Student: Which surface of the target does the binder cover?

Tutor: The site is a mostly helical face, with adjoining loop residues, on an anti-sigma factor antagonist from Geodermatophilaceae. The binder is an antibody Fv. However believable, all structures and binding outcomes here are computed, not measured.

Student: The target sequence is: MQFDVERTTVLGRPALTVRGELDIATAPHLAEAFESQLSQQPQCLVVDLTDTTFMDSSGARQLARIARRAAADGVSLEVVCPSANRPVRLVVDLLDLRALVPIVESPSLTDDEVGP

The starting antibody is: VH: EVQLLESGGGLVQPGGSLRLSCAASGFTFSPYTMSWVRQAPGKGLEWVSSILWPIDLTYYADSVKGRFTISRDNSKNTLYLQMNSLRAEDTAVYYCARQFNIFEEGSDNTPVWGQGTTVTVSS VL: QAVLTQPASLSASPGASASLTCTLRSGINVGGYNIYWYQQKPGSPPQYLLRYLSDAFKQQGSGVPSRFSGSKDASANAGILLISGLQSEDEADYYCMINDNQVRVFGGGTKLTVL

Co-folded model of the target and the binder:
């Protein structure tokens, strides 16, 4: 499967949908897409790994860098990694990545989405 | 050898302030998440605050938010905890702790604890 | 509901084994968490023992005897610290911990008495 990072929207929030293998060869593409999104000065961002088929330690390191940069810029981040995505979830668990990255099962509702 | 040494504890009145320090040696400080964990007399361990690398992103337990500030000076290999508006329930031994860093390689990449410094908040 | 629950005390004889449990609350699954274990003797700071995700992915602390080992009981949603061949120096408080989205969560601790 070809690697791709697509700019999408999840529940009204800007998102990066990561498809294919997130590894040493492809992590720079995610980094570039993230920096491009950050230049728009968003309040929040979702990184969606639902369709990511594989991740190694280089991919995990890139997610950790994203989490630190988003926090430094005051950007609310969620990284969606469903437990059904077993190959990627295994790496999240092996590396204890939840210590560094806000991993969620599914996108959260925001106050704006709850209304009034 | 990896070592953490806390200081700055003491007796303080309710509403007072204290600044704790933790001097680190034997490792490169900056790539690690550093934490404060406290233990009230006869009680268990309670996480207080963490500061992440490389950007000093901070997290706090609800019980201390708005009163405590964690910081660090990487050039001095020193972690700090500024404690304001102290209450009797803040009485504890305060430990400095280094967390496991999944991106560091080396035989000594393990959690490490300091010896602790005692804070007593009493009228 | 506490996130991690440990029994307050446990007693066992020298030479026997002790099985210390760390139960996660409903809503989170033990299978996805590294369980960190710490030993604390009276008057001393905590010391790192080990972390356990699975038999294939675990870490023993430096200088920690092999008679200390980790496991999990999936049906009980619990991490387990097994101490075999108990010695008098194993009498201590034992804490489990998990990382939960940049927050450190400790159990209440178990006081192990070796009689």
């Amino acid at each position: 499967m070809q690697f791709d990072v697509e700019r999408t929207t999840v529940l009204g929030r800007p998102a990066l949908t990561v498809r294919g293998e997130l590894d040493i060869a492809t992590a720079p593409h995610l980094a570039e897409a993230f920096e491009s999104q950050l230049s728009q000065q968003p309040q929040c961002l979702v990184v969606d790994l639902t369709d990511t088929t594989f991740m190694d330690s280089s991919g995990a390191r890139q997610l950790a860098r994203i989490a630190r940069r988003a926090a430094a810029d005051g950007v609310s981040l969620e990284v969606v990694c469903p437990s059904a995505n077993r190959p990627v979830r295994l790496v999240v668990d092996l590396l204890d990545l939840r210590a560094l990255v806000p991993i969620v099962e599914s996108p959260s509702l925001t106050d704006d989405e709850v209304g009034p | 050898e990896v070592q953490l040494l806390e200081s700055g504890g003491g007796l303080v009145q309710p509403g007072g302030s204290l600044r704790l320090s933790c001097a680190a040696s034997g490792f490169t400080f900056s790539p690690y998440t550093m934490s404060w964990v406290r233990q009230a007399p006869g009680k268990g361990l309670e996480w207080v605050s963490s500061i992440l690398w490389p950007i000093d992103l901070t997290y706090y337990a609800d019980s201390v938010k708005g009163r405590f500030t964690i910081s660090r000076d990487n050039s001095k290999n020193t972690l700090y905890l500024q404690m304001n508006s102290l209450r009797a329930e803040d009485t504890a031994v305060y430990y400095c702790a280094r967390q496991f860093n999944i991106f560091e390689e080396g035989s000594d990449n393990t959690p490490v604890w300091g010896q602790g410094t005692t804070v007593t908040v009493s009228s | 509901q506490a996130v991690l629950t440990q029994p307050a005390s446990l007693s066992a004889s020298p030479g026997a084994s002790a099985s210390l449990t760390c139960t996660l609350r409903s809503g989170i699954n033990v299978g996805g968490y590294n369980i960190y274990w710490y030993q604390q003797k009276p008057g001393s700071p905590p010391q790192y023992l080990l972390r356990y995700l699975s038999d294939a992915f675990k870490q023993q602390g430096s200088g920690v005897p092999s008679r200390f080992s980790g496991s999990k009981d999936a049906s009980a949603n619990a991490g387990i610290l097994l101490i075999s061949g108990l010695q008098s120096e194993d009498e201590a408080d034992y804490y489990c911990m998990i990382n939960d989205n940049q927050v450190r969560v400790f159990g209440g601790g178990t006081k192990l008495t070796v009689l």

Numbering runs sequentially along each chain. What does light-chain Y33Q, in CDR-L1, do?

Tutor: The start has no reliable pose, so the tyrosine's contacts are unknown. Predicted affinity decreases. The glutamine design cannot be placed either, leaving no structural explanation, and the start remains the running best.

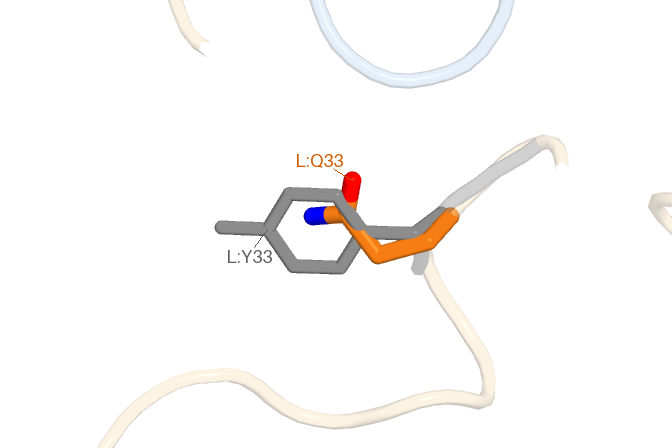
Light-chain Y33Q, with the old binder laid onto the new pose: old side chain gray, new orange, and target residues blue, though none is near enough to draw here. These views use one predicted model apiece and draw its polar contacts as dashes; only those that persist from model to model count as bonds in the text.

Student: What about heavy-chain L57W in CDR-H2, with light-chain N34H and Y36P?

Tutor: Again the old contacts are unknown. This design is expected to be a far stronger binder and becomes the running best. Heavy-chain Trp57 lies against target Ala64, Arg65, Arg68 and Leu100. Light-chain His34 hydrogen-bonds to the backbone of target Asp93 and Leu94 and touches Asp96, while light-chain Pro36 makes no lasting contact. Gripping two patches may settle the pose, but no single edit can take the credit.

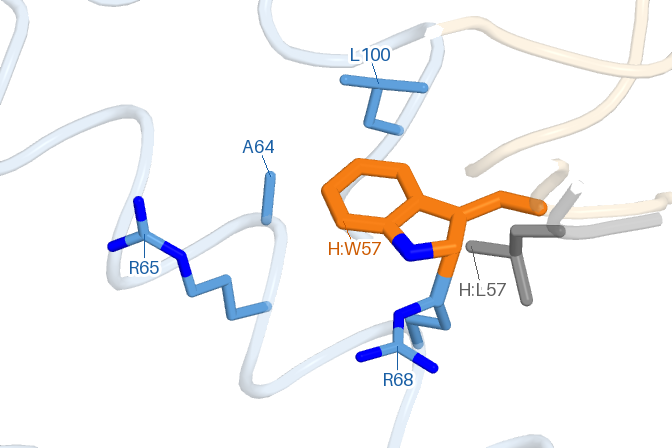
Heavy-chain L57W beside target Ala64, Arg65, Arg68 and Leu100, with the old binder laid onto the new pose.

Student: Light-chain Asn99, in CDR-L3, hydrogen-bonds to target Asp96 and rests against it and Ala99. How does N99Y fare?

Tutor: Predicted affinity decreases sharply, and the pose becomes uncertain. A bulky ring probably cannot reproduce the small amide's bond to the carboxylate.

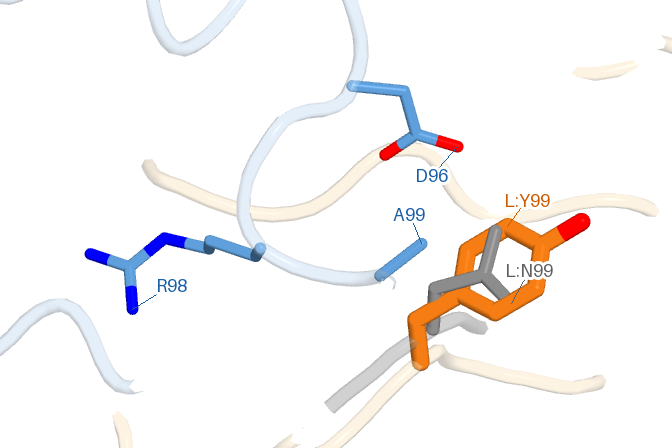
Light-chain N99Y near target Asp96, Arg98 and Ala99.

Student: Suppose heavy-chain W57V and I102P come with light-chain Q102V?

Tutor: The tryptophan covers the patch around target Arg68, and heavy-chain Ile102, in CDR-H3, touches target Asp96 and Leu100. Light-chain Gln102 bonds backbone to backbone with target Arg98, hydrogen-bonds to Leu100's backbone and touches Leu100 and Val101. Predicted affinity is about unchanged, so the running best stays. Heavy-chain Val57 meets target Arg68, Ala71 and Ala72, and the proline meets Leu95. Light-chain Val102 keeps the glutamine's contacts except the bond to target Leu100. Gains and losses may cancel.

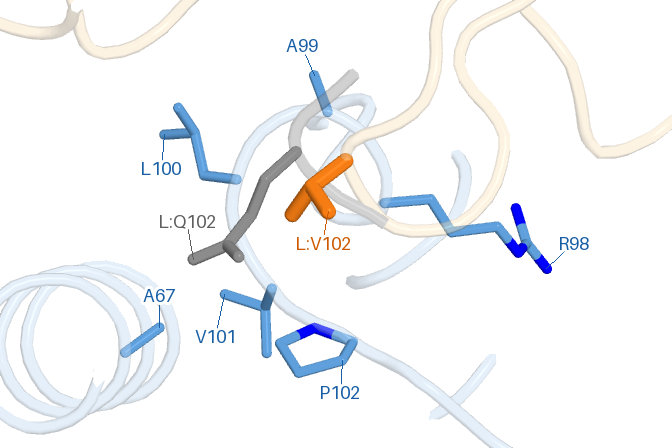
Light-chain Q102V near target Arg98, Leu100 and Val101.

Student: And heavy-chain I102R with light-chain N99I and R104V?

Tutor: The isoleucine contacts target Asp96 and Leu100, the asparagine bonds to Asp96, and the light-chain arginine only grazes target Ala99. The combination is predicted to impair binding greatly, with no dependable pose. Losing the asparagine's bond could suffice, though the other edits may contribute.

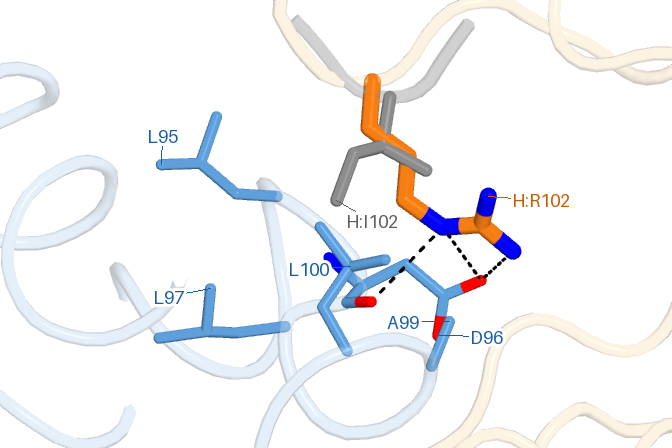
Heavy-chain I102R near target Leu95, Asp96 and Leu100.

Student: Heavy-chain Leu52, in CDR-H2, sits against target Leu100. What happens with L52D?

Tutor: It is expected to be a much weaker binder and cannot be reliably placed. Burying a charge against a leucine likely costs hydration with nothing in return.

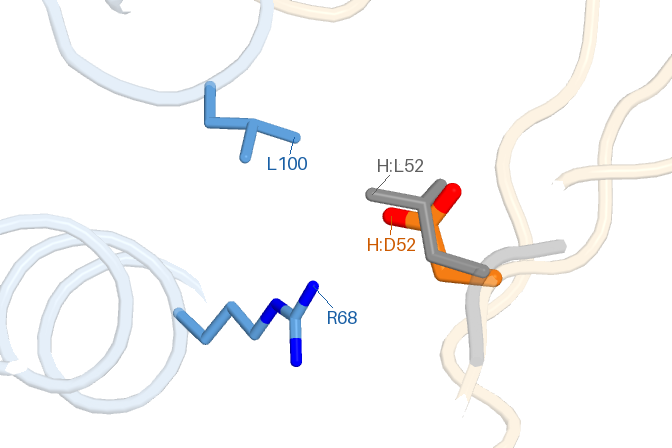
Heavy-chain L52D beside target Arg68 and Leu100.

Student: How about heavy-chain I102N with light-chain L53I and N99D?

Tutor: The isoleucine touches target Asp96 and Leu100, light-chain Leu53 in CDR-L2 touches target Leu94, and the asparagine bonds to Asp96. Predicted affinity decreases steeply, and no clear pose emerges. The new aspartate may repel target Asp96, and the other edits may disturb hydrophobic packing.

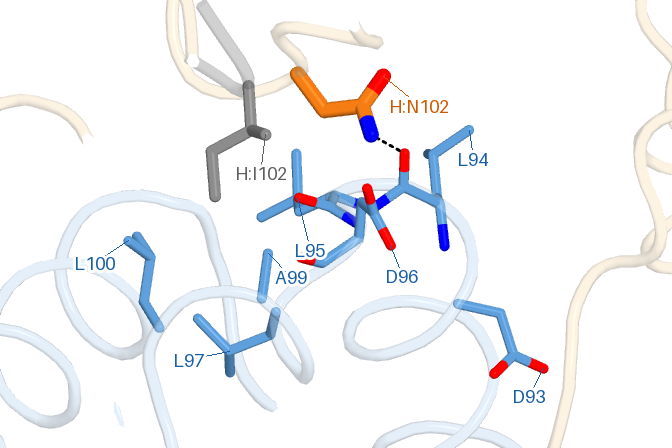
Heavy-chain I102N near target Leu95, Asp96, Leu97 and Leu100.

Student: What of heavy-chain I55T with light-chain G32Y and H34F?

Tutor: Heavy-chain Ile55 just brushes target Arg68. The glycine's backbone bonds to target Arg98, and the histidine bonds to the backbone of Asp93 and Leu94. These edits are predicted to impair binding severely, leaving the pose unresolved. Phenylalanine lacks histidine's hydrogen-bonding nitrogens, and tyrosine may crowd the loop, but the effects cannot be separated.

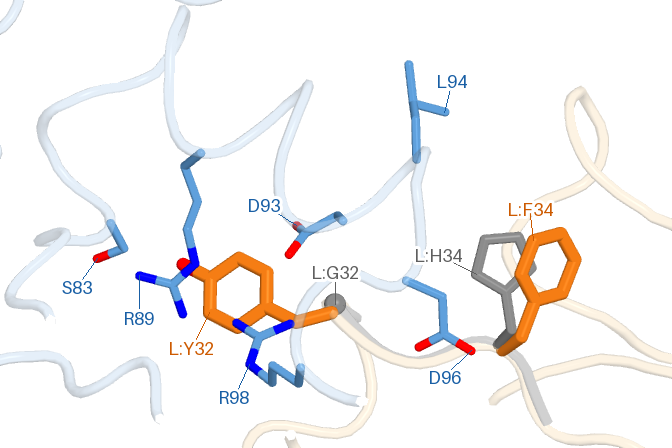
Light-chain G32Y and H34F, laid onto the earlier pose, near target Asp93, Leu94, Asp96 and Arg98.

Student: And heavy-chain W57V with light-chain G32S and Q102I?

Tutor: The tryptophan lies around target Arg68, the glycine bonds to Arg98, and the glutamine contacts Arg98, Leu100 and Val101. Predicted affinity increases, making this the running best. Heavy-chain Val57 meets target Arg68, Ala71 and Ala72, while heavy-chain Pro54 and Tyr59 join that patch. Light-chain Ser32 keeps the backbone bond and adds a hydrogen bond to target Asp93. Light-chain Ile102 retains the backbone pairing with target Arg98 and touches Leu100. The serine's added bond plausibly helps, though it is not tested alone.

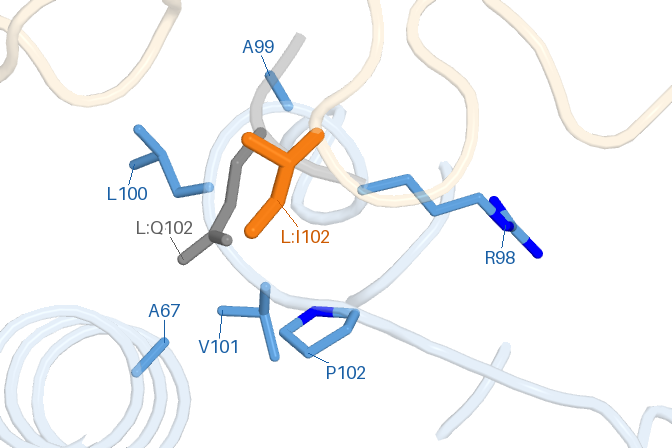
Light-chain Q102I near target Arg98, Leu100 and Val101.

Student: Heavy-chain Ile102 now rests on target Leu95. What does I102Y do?

Tutor: Predicted affinity holds about level, and the edit is not kept. Tyrosine also touches target Leu95, suggesting room for a ring but little reward.

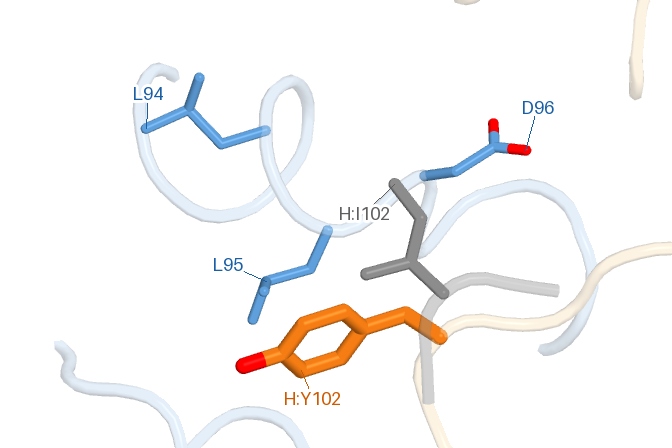
Heavy-chain I102Y beside target Leu94, Leu95 and Asp96.

Student: Light-chain Ile102 pairs with target Arg98's backbone and touches Leu100. What about I102P there?

Tutor: The design is expected to be a far weaker binder. Proline makes no stable target contact, and neighbouring light-chain Asn101 shifts from target Pro102 to Ala99, Leu100 and Val101. Proline has no backbone NH and restricts the loop, which probably breaks the pairing that glutamine, valine and isoleucine all allow.

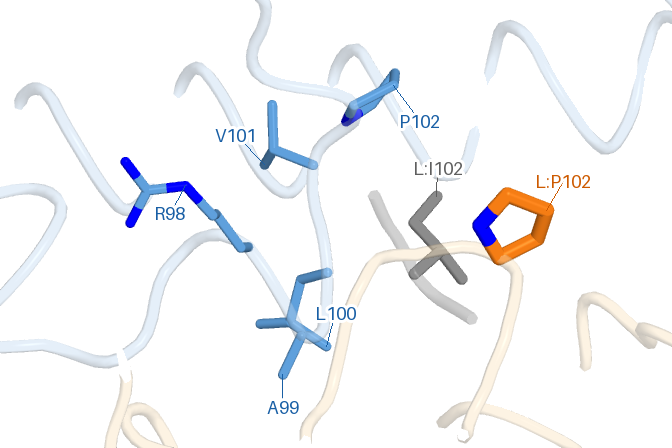
Light-chain I102P beside target Arg98 through Pro102.

Student: What follows from heavy-chain N101F with light-chain Y33F and N99L?

Tutor: Heavy-chain Asn101 touches target Leu100, light-chain Tyr33 leans on target Arg98, and light-chain Asn99 bonds to target Asp96. Predicted affinity decreases greatly, with no trustworthy pose. Leucine's inability to make that bond is one likely cause.

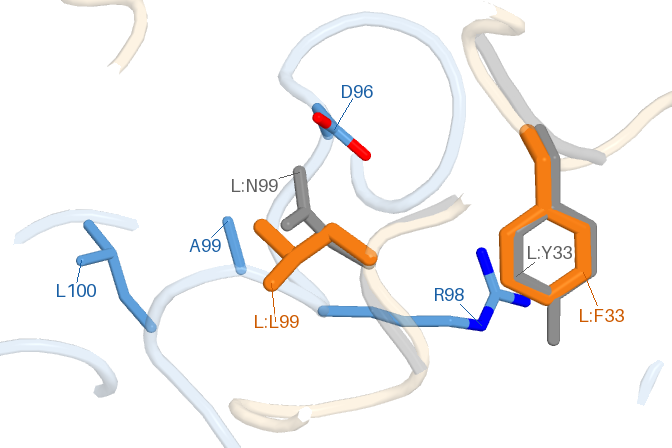
Light-chain N99L and Y33F, laid onto the earlier pose, near target Asp96, Arg98 and Ala99.

Student: Light-chain Asn101 touches target Pro102. How does N101F fare in that chain?

Tutor: It is expected to bind about as well, so the running best stands. Phenylalanine covers target Leu100, Val101 and Pro102 and pairs with Arg98's backbone, but light-chain Ile102 loses its own pairing. The contacts seem to be traded for one another.

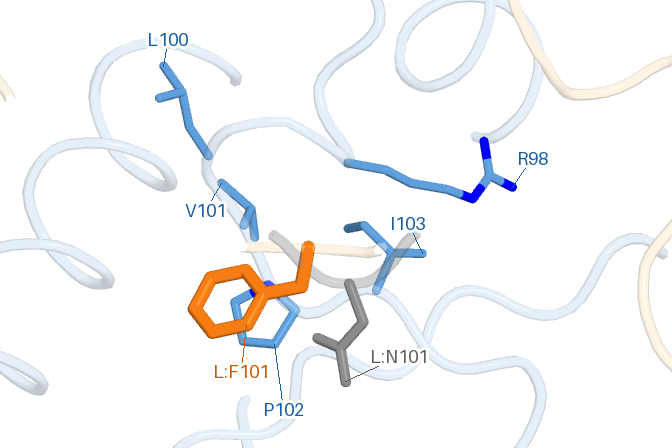
Light-chain N101F near target Arg98, Leu100, Val101 and Pro102.

Student: And heavy-chain Y59D with light-chain S32G and I102M?

Tutor: The tyrosine touches target Ala71, the serine bonds to Asp93 and Arg98, and the isoleucine contacts Arg98 and Leu100. This design is predicted to impair binding. Methionine keeps the isoleucine's contacts and adds target Val101, but aspartate finds no steady partner and glycine loses the Asp93 bond. Either loss could be responsible.

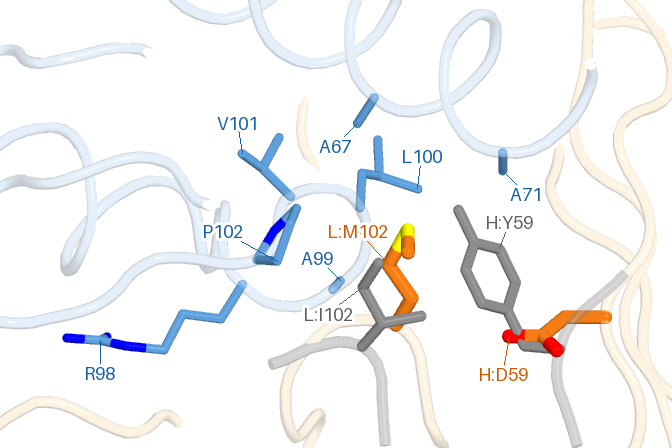
Light-chain I102M and heavy-chain Y59D near target Ala71, Arg98, Leu100 and Val101.

Student: What about heavy-chain W53E and Y59F with light-chain N99W?

Tutor: Heavy-chain Trp53 skims target Arg68, the tyrosine touches Ala71, and the asparagine bonds to Asp96 beside Ala99. The result is expected to be a much weaker binder, without a settled pose. Tryptophan may be too large for the asparagine's place, though the heavy-chain edits could also matter.

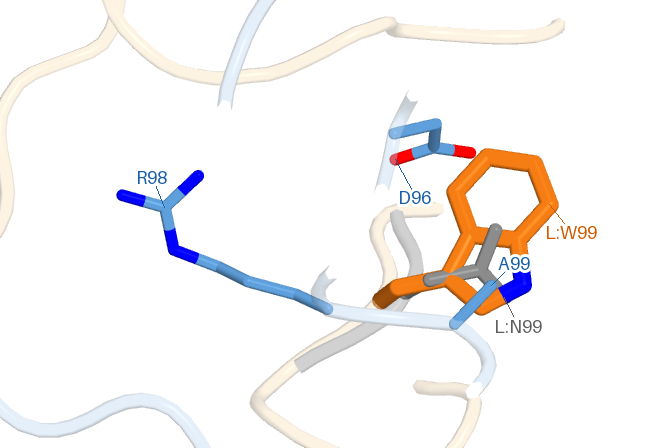
Light-chain N99W, laid onto the earlier pose, near target Asp96, Arg98 and Ala99.

Student: How do heavy-chain L52I and V57A fare with light-chain N99L?

Tutor: The leucine touches target Leu100, the valine touches Arg68, Ala71 and Ala72, and the asparagine bonds to Asp96. Predicted affinity decreases sharply, and placement is uncertain. Losing that bond is again a suspect, perhaps compounded by poorer CDR-H2 packing.

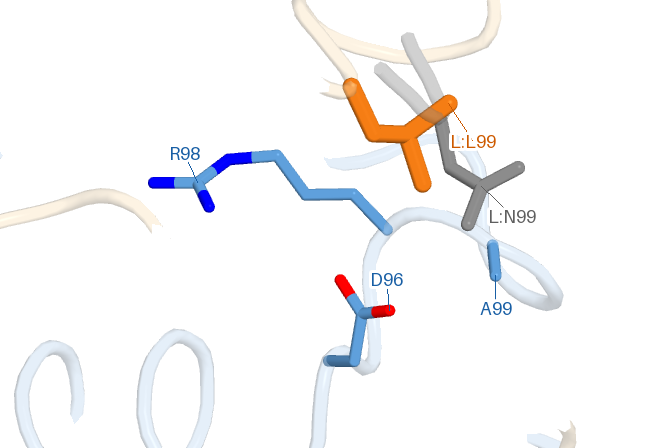
Light-chain N99L near target Asp96, Arg98 and Ala99.

Student: Heavy-chain Leu52 still contacts target Leu100. What does L52Y do?

Tutor: It is predicted to improve binding and joins the running best. Tyrosine keeps the contact and hydrogen-bonds to target Ala99's backbone. Heavy-chain Ile102 gains target Asp96, Leu97 and Leu100, although its loop neighbours give up some packing. Unlike aspartate, tyrosine offers a broad nonpolar face with a polar tip, which probably suits this spot.

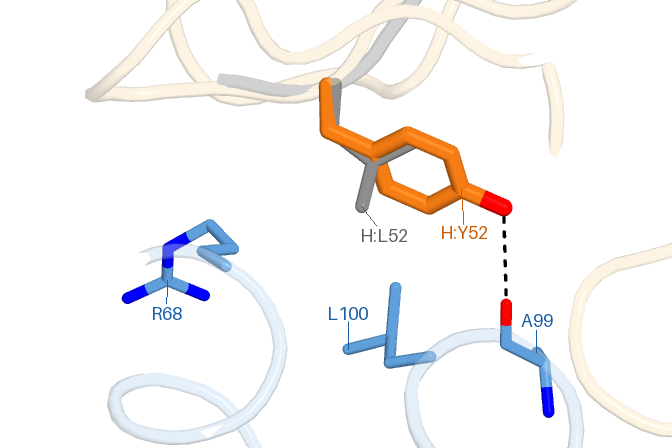
Heavy-chain L52Y beside target Arg68, Ala99 and Leu100.

Student: Which design is best overall?

Tutor: That one, carrying heavy-chain L52Y and L57V and light-chain G32S, N34H, Y36P and Q102I. It has a confidently modelled interface and is expected to be a far stronger binder than the start.

Its sequence is: VH: EVQLLESGGGLVQPGGSLRLSCAASGFTFSPYTMSWVRQAPGKGLEWVSSIYWPIDVTYYADSVKGRFTISRDNSKNTLYLQMNSLRAEDTAVYYCARQFNIFEEGSDNTPVWGQGTTVTVSS VL: QAVLTQPASLSASPGASASLTCTLRSGINVGSYHIPWYQQKPGSPPQYLLRYLSDAFKQQGSGVPSRFSGSKDASANAGILLISGLQSEDEADYYCMINDNIVRVFGGGTKLTVL

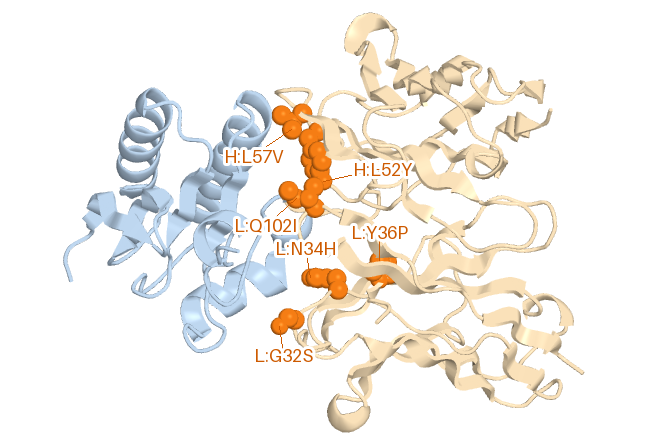
The final complex, target pale blue and binder pale orange, with side chains that differ from the start as orange spheres.

Student: So what does this target want from a binder?

Tutor: The predictions favor hydrogen bonds along target Asp93 to Ala99, with nonpolar packing around Leu100. In the light chain, that means small polar Ser32, hydrogen-bonding His34, the compact amide of Asn99, and backbones at 101 and 102 free to pair with target Arg98. Light-chain Leu53 and Phe57 cover target Leu94.

In the heavy chain, they favor Tyr52, with hydrophobic Ile102 and Phe103 also surrounding target Leu100. Heavy-chain Pro54, Val57 and Tyr59 supply nonpolar surface against the target helix bearing Arg68 and Ala71.

They disfavor aspartate at heavy-chain 52, proline at light-chain 102, and replacing light-chain Asn99. Every design lacking that asparagine is expected to be a far weaker binder, although only the tyrosine replacement is tested alone.